The target is an FkbM family methyltransferase from Methanobrevibacter, and the stretch used here may be only one domain of it: MHYKERNKSLSKNNKKLKKKNKKLKKDLRKRKKELKLAESKANMTLREKYDNDYERFSYFCDKGQMDFYFDENFEDKLKEVTKNLDSKEKYFYKYLFLRSLFVNFIRKDTFYTEEELEIQKEFTEFRKNNIEGNNIAGFKFSGGYNLHPFIGFSLDETSLDYLKDKDIIDAGAFTGDTSLPLSKLTNANVYAFEPFDESYELLNKNINDNDIKNIVPVKKSLGNIDGTRSLYLAGQNVQGITSDADFREYDVELKVDEAKIDTFVKENNLNVGFIIVDVEGAELDLLEGAKNTIITQKPILTISIYHRMKDFAEIIPWIANLDLGYEFKILRESPWSLLSDTSVLCIPKEFKK
The binder is a minibinder of 89 residues, and this is the sequence it started from: MKLQILELIKEANDDPLLKEILEWRAEEADDDDNAFIGFVRVYKYLMKKVKDDDDKKEELTDAFMKAFFNQDDEEIIEELAKEVIEIVK

Structure prediction before any mutation:
């Protein structure tokens, strides 16, 4: 049964396959060109080029750290994370894990996900349209800042309506780069915690320069004690390096006042709707000190998970094991880094549609 | 997600330790997390097999990274599997 119509159909299918193969070869050539361009940009290590976390990335990918995370116990920790994530977030978590592992063996550029490329476009467009001198999205701003808080917090309208009359806790407020945008989300107060003198002064300056009435600066760290805590600085580096145990032993001991969120909330009779946590490796300690507030008030949470490999593996299960109905979304707050500036957004299930 | 590069490496390689690692996965192969764990275990095993050869370590790592990103592209996965087999032979 070899009719002219059957032969025409096979010829038409053959033309479709040839077109598909030509497109695939063109796409491969494009990817090879992109890789070659990335290789020609620098002789720097991939870690140095795409990640501002000086030594933290090497801790994750240190040979000793790799042995720790590939023990059979880590496999159970991985499952505890991923069982709380939908298919998209599971893939993204595994991708970030692999990229952070592989970077110590590759000098070439790595690949971004399509989602990360879209976020890069959003950041680029935002810079063009919203930054002019010291004006960032309508705020007069002095000092260092992260761009993502001025773009937004990835909250839907239900979550934003929920926050309108709730207090907000900004843990690790730095210069106020997160607190200033947060102040627009609520008629209640933003409590901005920053223990270090220079950052605290810039926080106050930025509040005053914008005439903001609902940010309350608090010169304390947040953690698992109420009292004085010793921190160790490696040289004059303000962030990242101060959490490096090796450099802390050589340098300055700094004493700061610390509070538990549970104590602060009780003493000030707060109704907390949102807690943002970026405390340079003290995230799990902070969560311990906030446990009662989280259980009783079920605030929205955004928590850095990149300062330690422990944070990447244990923060999501810690929150999920409270059994409060939180759902999780992994956020890339700096979409050009490899793992740095990764956080998790935790929203109670009843807020979704 | 499926990591089909593991199947191709298993079929083309007579290494009994590698087959034992992948045999552990046979009963749970439809679990994405177990497939990912198997992927990491095979990577770790092969990295030990090429020890002290930094060029092979980089080539192996690049192949596994590309395999994860291109896991739905049958033609690319077949080529990467051949590269991995050559690297570790």
């Amino acid at each position: 049964m070899h009719y002219k119509e059957r032969n025409k159909s096979l010829s038409k299918n053959n033309k479709k396959l040839k077109k598909k193969n030509k497109k695939l070869k063109k796409d491969l050539r494009k990817r090879k060109k992109e890789l070659k361009l990335a290789e020609s940009k620098a002789n720097m290590t991939l870690r140095e080029k795409y990640d501002n976390d000086y030594e933290r990335f090497s801790y994750f990918c240190d040979k000793g750290q790799m042995d720790f995370y590939f023990d059979e116990n880590f496999e159970d920790k991985l499952k505890e994370v991923t069982k709380n994530l939908d298919s998209k977030e599971k893939y993204f978590y595994k991708y970030l894990f692999l990229r952070s592992l592989f970077v110590n063996f590759i000098r070439k550029d790595t690949f971004y996900t399509e989602e990360e490329l879209e976020i890069q476009k959003e950041f680029t467009e935002f810079r063009k349209n919203n930054i002019e001198g010291n004006n960032i999205a309508g705020f007069k701003f002095s000092g260092g800042y992260n761009l993502h808080p001025f773009i937004g917090f990835s909250l839907d309208e239900t979550s934003l309506d929920y926050l309108k009359d709730k207090d907000i806790i900004d843990a690790g407020a730095f210069t106020g780069d997160t607190s200033l945008p947060l102040s627009k989300l609520t008629n209640a107060n933003v409590y901005a915690f920053e223990p270090f003198d220079e950052s605290y002064e810039l926080l106050n300056k930025n509040i005053n320069d914008n005439d903001i009435k609902n940010i309350v600066p608090v010169k304390k760290s947040l953690g698992n004690i109420d009292g004085t805590r010793s921190l160790y600085l490696a040289g004059q580096n303000v962030q990242g390096i101060t959490s490096d145990a090796d450099f802390r032993e050589y340098d300055v001991e700094l004493k700061v006042d610390e509070a538990k969120i549970d104590t602060f909330v009780k003493e000030n009779n707060l109704n907390v709707g949102f807690i943002i946590v970026d405390v340079e490796g003290a995230e799990l300690d902070l969560l311990e000190g906030a446990k009662n507030t989280i259980i009783t008030q079920k605030p929205i949470l955004t928590i850095s998970i990149y300062h330690r490999m422990k944070d990447f593996a244990e923060i999501i299960p810690w929150i999920a094991n409270l059994d409060l109905g939180y759902e999780f979304k992994i956020l890339r707050e700096s979409p050009w880094s490899l793992l740095s500036d990764t956080s998790v957004l935790c929203i109670p299930k009843e807020f979704k549609k | 997600m499926k990591l089909q590069i593991l199947e191709l490496i298993k079929e083309a390689n007579d290494d009994p330790l590698l087959k034992e690692i992948l045999e552990w996965r046979a009963e749970e192969a439809d679990d994405d997390d177990n497939a990912f764990i198997g992927f990491v275990r095979v990577y770790k095993y092969l990295m030990k097999k090429v020890k002290d050869d930094d060029d092979k370590k980089e080539e192996l790592t690049d192949a596994f990274m590309k395999a994860f990103f291109n896991q739905d592209d049958e033609e690319i996965i077949e080529e990467l599997a051949k590269e991995v087999i050559e690297i570790v032979k």

The site on the target is mostly helical. Its greasy side chains include L78, Y95, L98, L101, F102, F105 and I106, with F111 in a nearby loop. Charged residues sit among them, notably E75, K79, K94 and R107. The starting binder met this surface with its helices 3 and 4. From helix 3, F36, F39 and Y43 lay against greasy target residues, while D33 paired with K94 and R41 with E75. From helix 4 came T61, F64, M65, F68 and F69, with E58 pairing with R107. Every structure and every effect I describe came from a prediction model, not a measurement, and real binding may differ.

The first step made two changes on binder helix 3, D32F and Y43V. Introduce them together and what you got was a large predicted decline in binding. In the working design, D32 only grazed the target's K94, while Y43 lay against L101 and F102. The model could not settle on a placement for the double variant, so there were no new contacts to compare. Valine is smaller than tyrosine and has no ring to offer L101 and F102, which may have contributed, but the pair was never split. The working design stayed as it was.

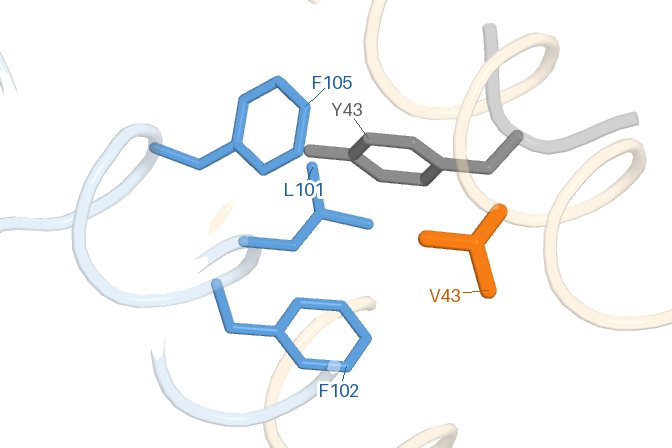
Y43V in close-up, old side chain gray, new one orange, with target residues L101, F102 and F105 in blue. The close-ups each come from a single predicted structure, whose polar contacts are dashed; a bond that most other predictions lack is treated as absent in the text.

The second step paired M47Q, on helix 3, with D62I, on helix 4. The predicted grip of this variant on the target loosened. M47 had rested against the target's F105, and Q47 held no lasting contact. D62 had been only lightly in touch with I106, and I62 found nothing steady either. Nearby, the binder's E58 also lost its contact with I106. A polar glutamine probably suits the greasy F105 less well than methionine does, though the two changes cannot be told apart here. Neither was kept.

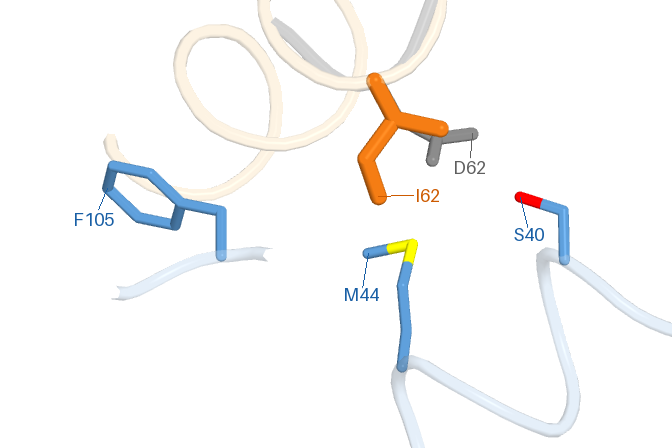
D62I in close-up, with the old binder laid onto the new pose and target residues S40, M44 and F105 drawn.

The third step changed helix 4 twice, with T61S and F69E. Together they appeared to improve binding to the target, by the model's estimate. T61 had touched F102, F105 and I106; the smaller S61 kept F102 and I106. F69 had lain against Y95 and F111; E69 gave up F111 but stayed against Y95 and added a hydrogen bond to it. The binder's K57 gained F105, and M65 exchanged I106 for Y95. The new polar link to Y95 may have helped, but the credit belongs to the pair. Both changes were carried forward.

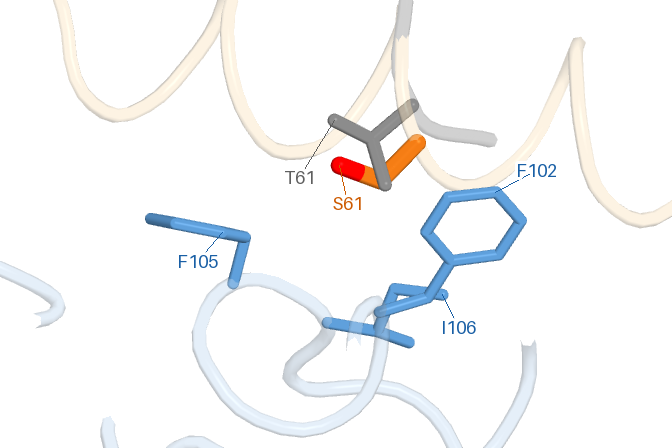
T61S in close-up, with target residues F102, F105 and I106.

The fourth step went back to position 43 on helix 3 with a single change, Y43F. As a result, predicted affinity toward the target was neither gained nor lost. F43 kept the tyrosine's contacts with L101 and F102 and reached F105 as well, while the binder's D33 picked up a salt bridge with K90. The two side chains differ only by a hydroxyl, so the ring is likely what mattered here. The working design kept its tyrosine.

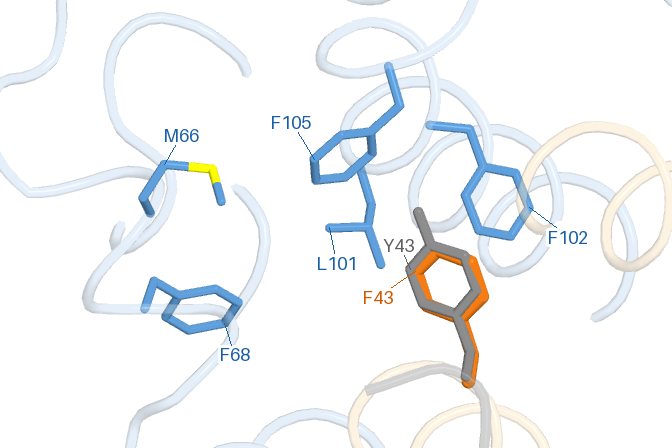
Y43F in close-up, with target residues M66, F68, L101, F102 and F105.

The fifth step joined K44R on helix 3 to F68Y on helix 4. Introduce both and what you got was a large predicted decline in binding. K44 had been only lightly in touch with the target's F70. F68 was far more engaged, lying against Y91, K94, Y95 and L98. The model gave no trustworthy placement for the variant, so the contacts cannot explain the drop. Tyrosine's added hydroxyl may fit poorly in F68's mostly greasy surroundings, but K44R came along with it. Both changes were dropped.

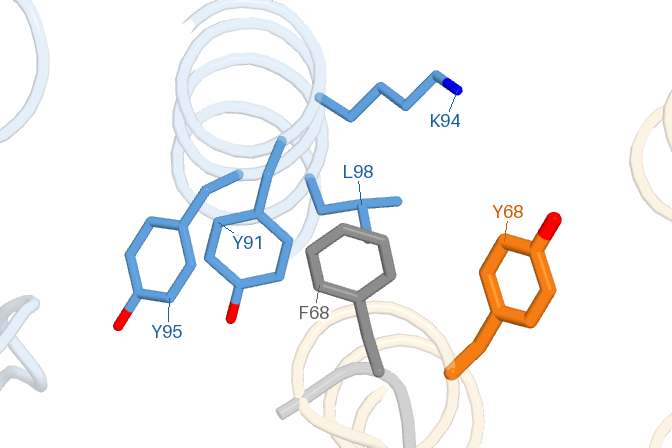
F68Y in close-up, with the variant laid onto the earlier design's pose and target residues Y91, K94, Y95 and L98 drawn.

The sixth step made two changes on helix 4, E58Y and F68W. The variant's predicted grip on the target loosened badly, and the binder moved from its earlier position. E58 had touched F105, I106 and R107, with a salt bridge to R107 and a hydrogen bond to that residue's backbone. Y58 kept only contact with F105 and R107. W68 held K94 and L98 but lost Y91 and Y95. Elsewhere D33 gained K79 and S61 gained F105, while D55 lost its salt bridge with R107. Losing the negative charge opposite R107 probably hurt, though tryptophan's extra bulk could have too. The working design was unchanged.

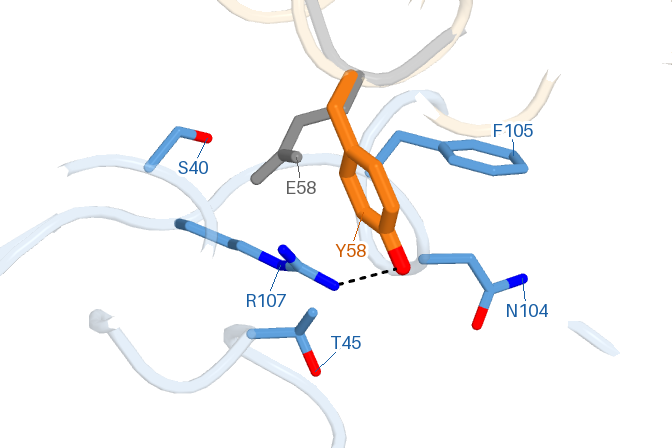
E58Y in close-up, with the old binder laid onto the new pose and target residues S40, T45, N104, F105 and R107 drawn.

The seventh step was N34Y, on helix 3. It appeared to have no effect on predicted binding to the target. N34 had made a hydrogen bond to the target's K79, and Y34 lay against the same lysine instead. One kind of contact seems to have stood in for the other. The asparagine stayed.

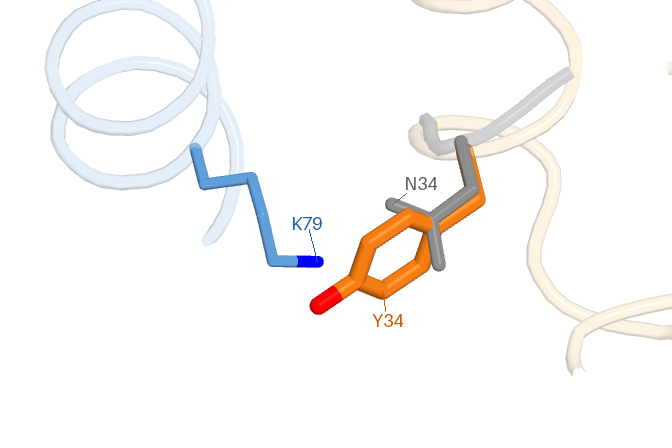
N34Y in close-up, with target residue K79.

The eighth step was F64I, on helix 4. As a result, predicted affinity toward the target was lost, and by a large margin. F64 had lain against F102; I64 met F105 instead, in a different overall pose. Isoleucine is greasy too, so the likelier loss is the aromatic ring beside F102. The phenylalanine was retained.

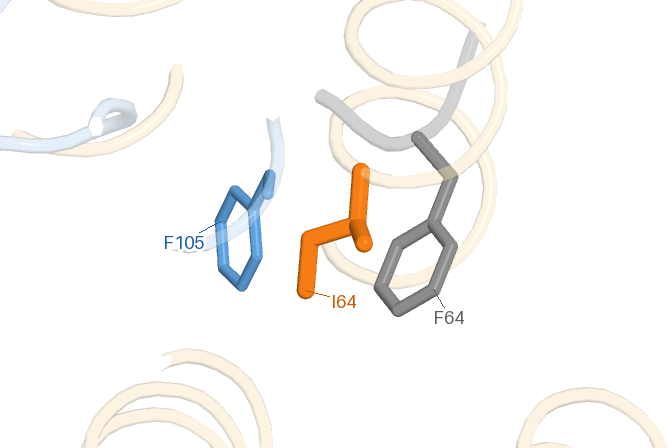
F64I in close-up, with the old binder laid onto the new pose and target residue F105 drawn.

The ninth step combined D33R and Y43I, both on helix 3. Introduce them and what you got was a predicted decline in binding. D33 had formed a hydrogen bond with T82 and a salt bridge with K94; R33 merely lay against K79. I43 kept F102 but lost L101. The binder's D32 took up a salt bridge with K94, E69 made one with K33, and I76 reached K26. Against that, D55 and E58 lost their links to R107, and E58 also lost I106. Arginine puts a positive charge where the target already has lysines, a plausible cost, but Y43I may share the blame. Neither change went forward.

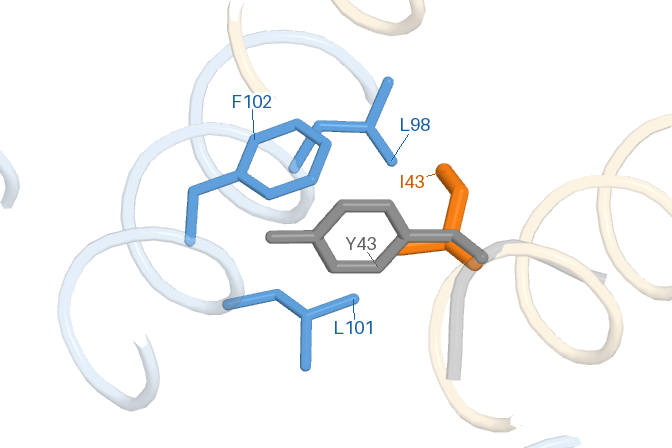
Y43I in close-up, with the old binder laid onto the new pose and target residues L98, L101 and F102 drawn.

The tenth step was K51S, in the loop between helices 3 and 4. The variant's predicted grip on the target tightened. K51 had no lasting contact, and S51 came only lightly against L46 and K49. Those touches are too faint to explain the gain fully, though removing a positive charge near K49 may have eased some repulsion. K51S joined the working design.

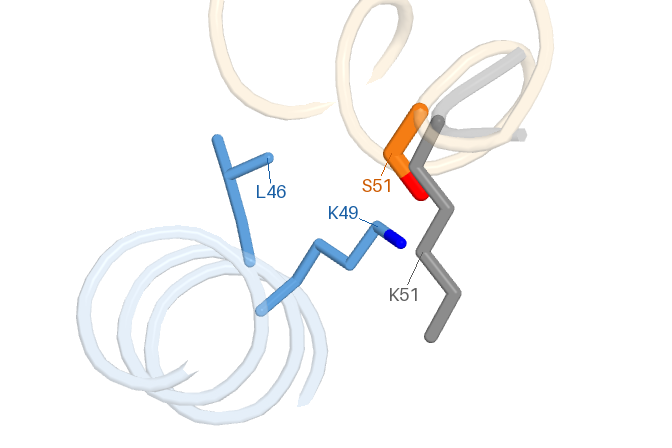
K51S in close-up, with the old binder laid onto the new pose and target residues L46 and K49 drawn.

The eleventh step was R41K, on helix 3. It appeared to improve binding to the target, again as a prediction. R41 had touched E39 and formed a salt bridge with E75. K41 formed salt bridges with both of those glutamates and also reached F74. The charge was the same, so the second pairing is the likeliest reason for the gain. R41K was carried forward.

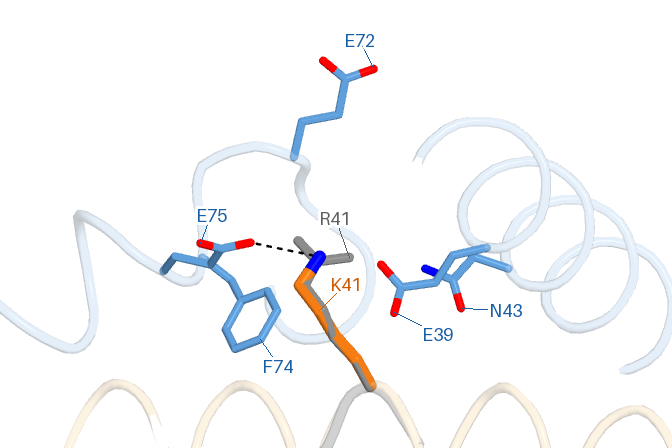
R41K in close-up, with target residues E39, N43, E72, F74 and E75.

The twelfth step was L17K, on helix 2. As a result, predicted affinity toward the target was lost. L17 had lightly met R31 and L35, and K17 held neither. The binder's E20 lost R31 and L35, and W24 lost K32. R25 gained a salt bridge with E75, D55 one with R107, and E58 a hydrogen bond to R107's backbone, yet the variant still ranked lower. A lysine near the target's R31 sets like charge against like, which may be why. The leucine stayed.

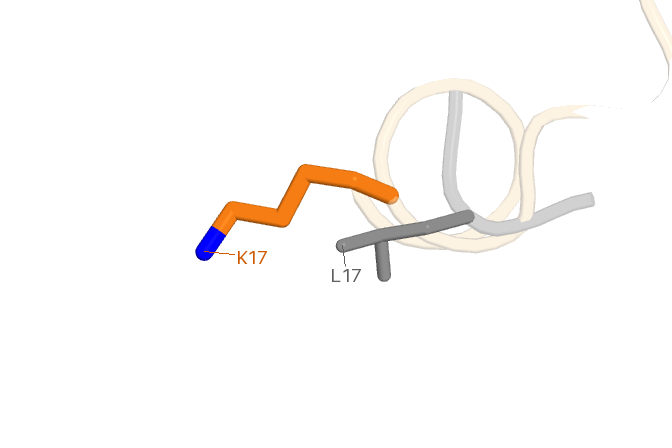
L17K in close-up, with the old binder laid onto the new pose and no target residue near enough to be drawn.

The thirteenth step was M65W, on helix 4. Introduce it and what you got was a large predicted decline in binding. M65 had touched Y95, L98, R99, F102 and F111. W65 kept them all and added I106, so the local contacts do not account for the fall. The binder did shift, though: E20 lost R31 and L35, and W24 lost K32, while K57 and E58 gained contacts with F105 and E58 a hydrogen bond to R107's backbone. Tryptophan may simply have been too big for the space. The methionine remained.

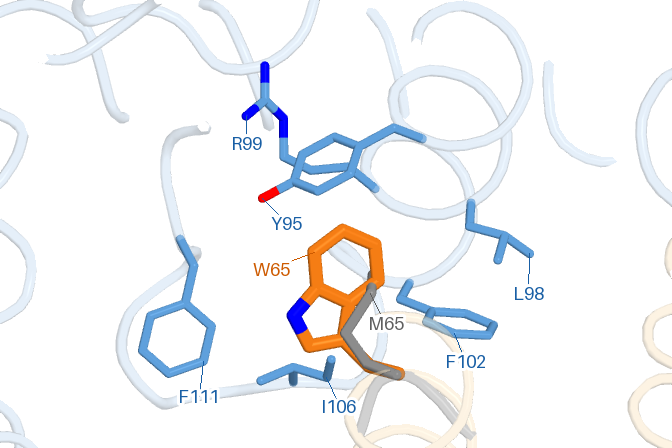
M65W in close-up, with the old binder laid onto the new pose and target residues Y95, L98, R99, F102, I106 and F111 drawn.

The fourteenth step was F68Q, on helix 4, this time with nothing else changed. The variant's predicted grip on the target loosened greatly. F68 had lain against Y91, K94, Y95 and L98; Q68 kept only L98. The pose moved, and again E20 lost R31 and L35 and W24 lost K32. A polar, ringless side chain is probably a poor replacement among those residues. F68 was kept.

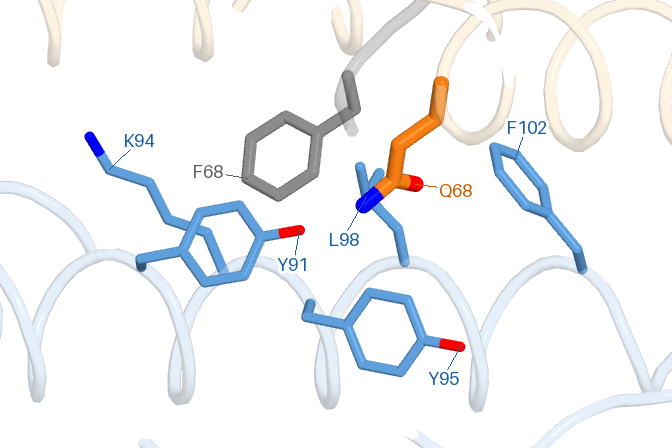
F68Q in close-up, with target residues Y91, K94, Y95, L98 and F102.

The fifteenth step was D62T, on helix 4. It appeared to have no effect on predicted binding to the target. D62 had rested against F111, and T62 did the same, so the negative charge was probably not essential there. The aspartate stayed.

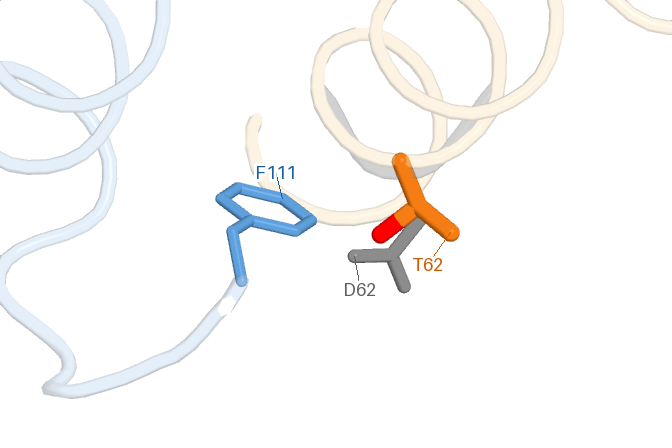
D62T in close-up, with target residue F111.

The sixteenth step was R25K, on helix 2. As a result, predicted affinity toward the target was lost. R25 had held a salt bridge with E39, while K25 made only slight contact with E75. L17 gained A38 and S61 gained I106, but E20 lost L35, W24 lost K36 and K48 lost L46. The charge was unchanged, so the loss probably reflects arginine's different size and shape. The arginine stayed.

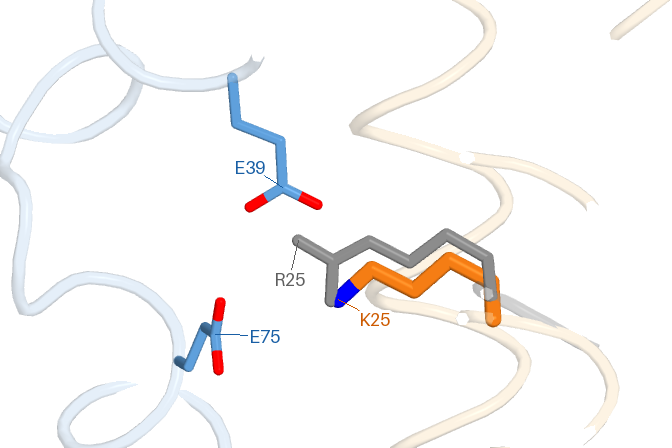
R25K in close-up, with target residues E39 and E75.

That was the last step. The best design overall was therefore the working design after R41K, which carried T61S, F69E, K51S and R41K. It was predicted to bind far better than the starting design, and its sequence reads: MKLQILELIKEANDDPLLKEILEWRAEEADDDDNAFIGFVKVYKYLMKKVSDDDDKKEELSDAFMKAFENQDDEEIIEELAKEVIEIVK

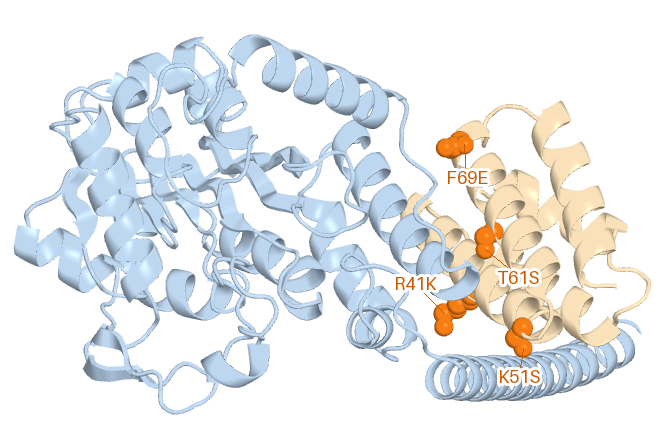
The whole final complex, target pale blue and binder pale orange, with the side chains that differ from the start as orange spheres.

So what does this target seem to want? Above all, the predictions favor fitted greasy side chains along the target's Y95, L98, L101, F102 and F105. Position 68 wants phenylalanine: glutamine alone was much worse, and tyrosine and tryptophan failed in company with other changes. Position 64 also favors phenylalanine over isoleucine, and position 65 favors methionine over tryptophan. At position 43 an aromatic ring looks right, since tyrosine and phenylalanine came out level, while valine and isoleucine appeared only in losing pairs.

Around that core, the predictions favor matching charge with care. Lysine at 41 suits E39 and E75, yet arginine is preferred at 25, facing E39, so the two are not interchangeable. Leucine at 17 is better than lysine near R31. Keeping acids at 33, near K94, and at 58, near R107 and K108, looks sensible, though each was tested only alongside another change. Serine at 51 is favored over lysine, while serine at 61 and glutamate at 69 are supported only as a pair. Positions 34 and 62 tolerated the single swaps tried, to tyrosine and threonine.

What to avoid, on these predictions, is extra bulk at 65, polar replacements for F68, and new positive charge beside the target's own lysines and arginines. A variant can also keep every local contact and still fall, as M65W did, so the whole pose deserves as much attention as the changed residue.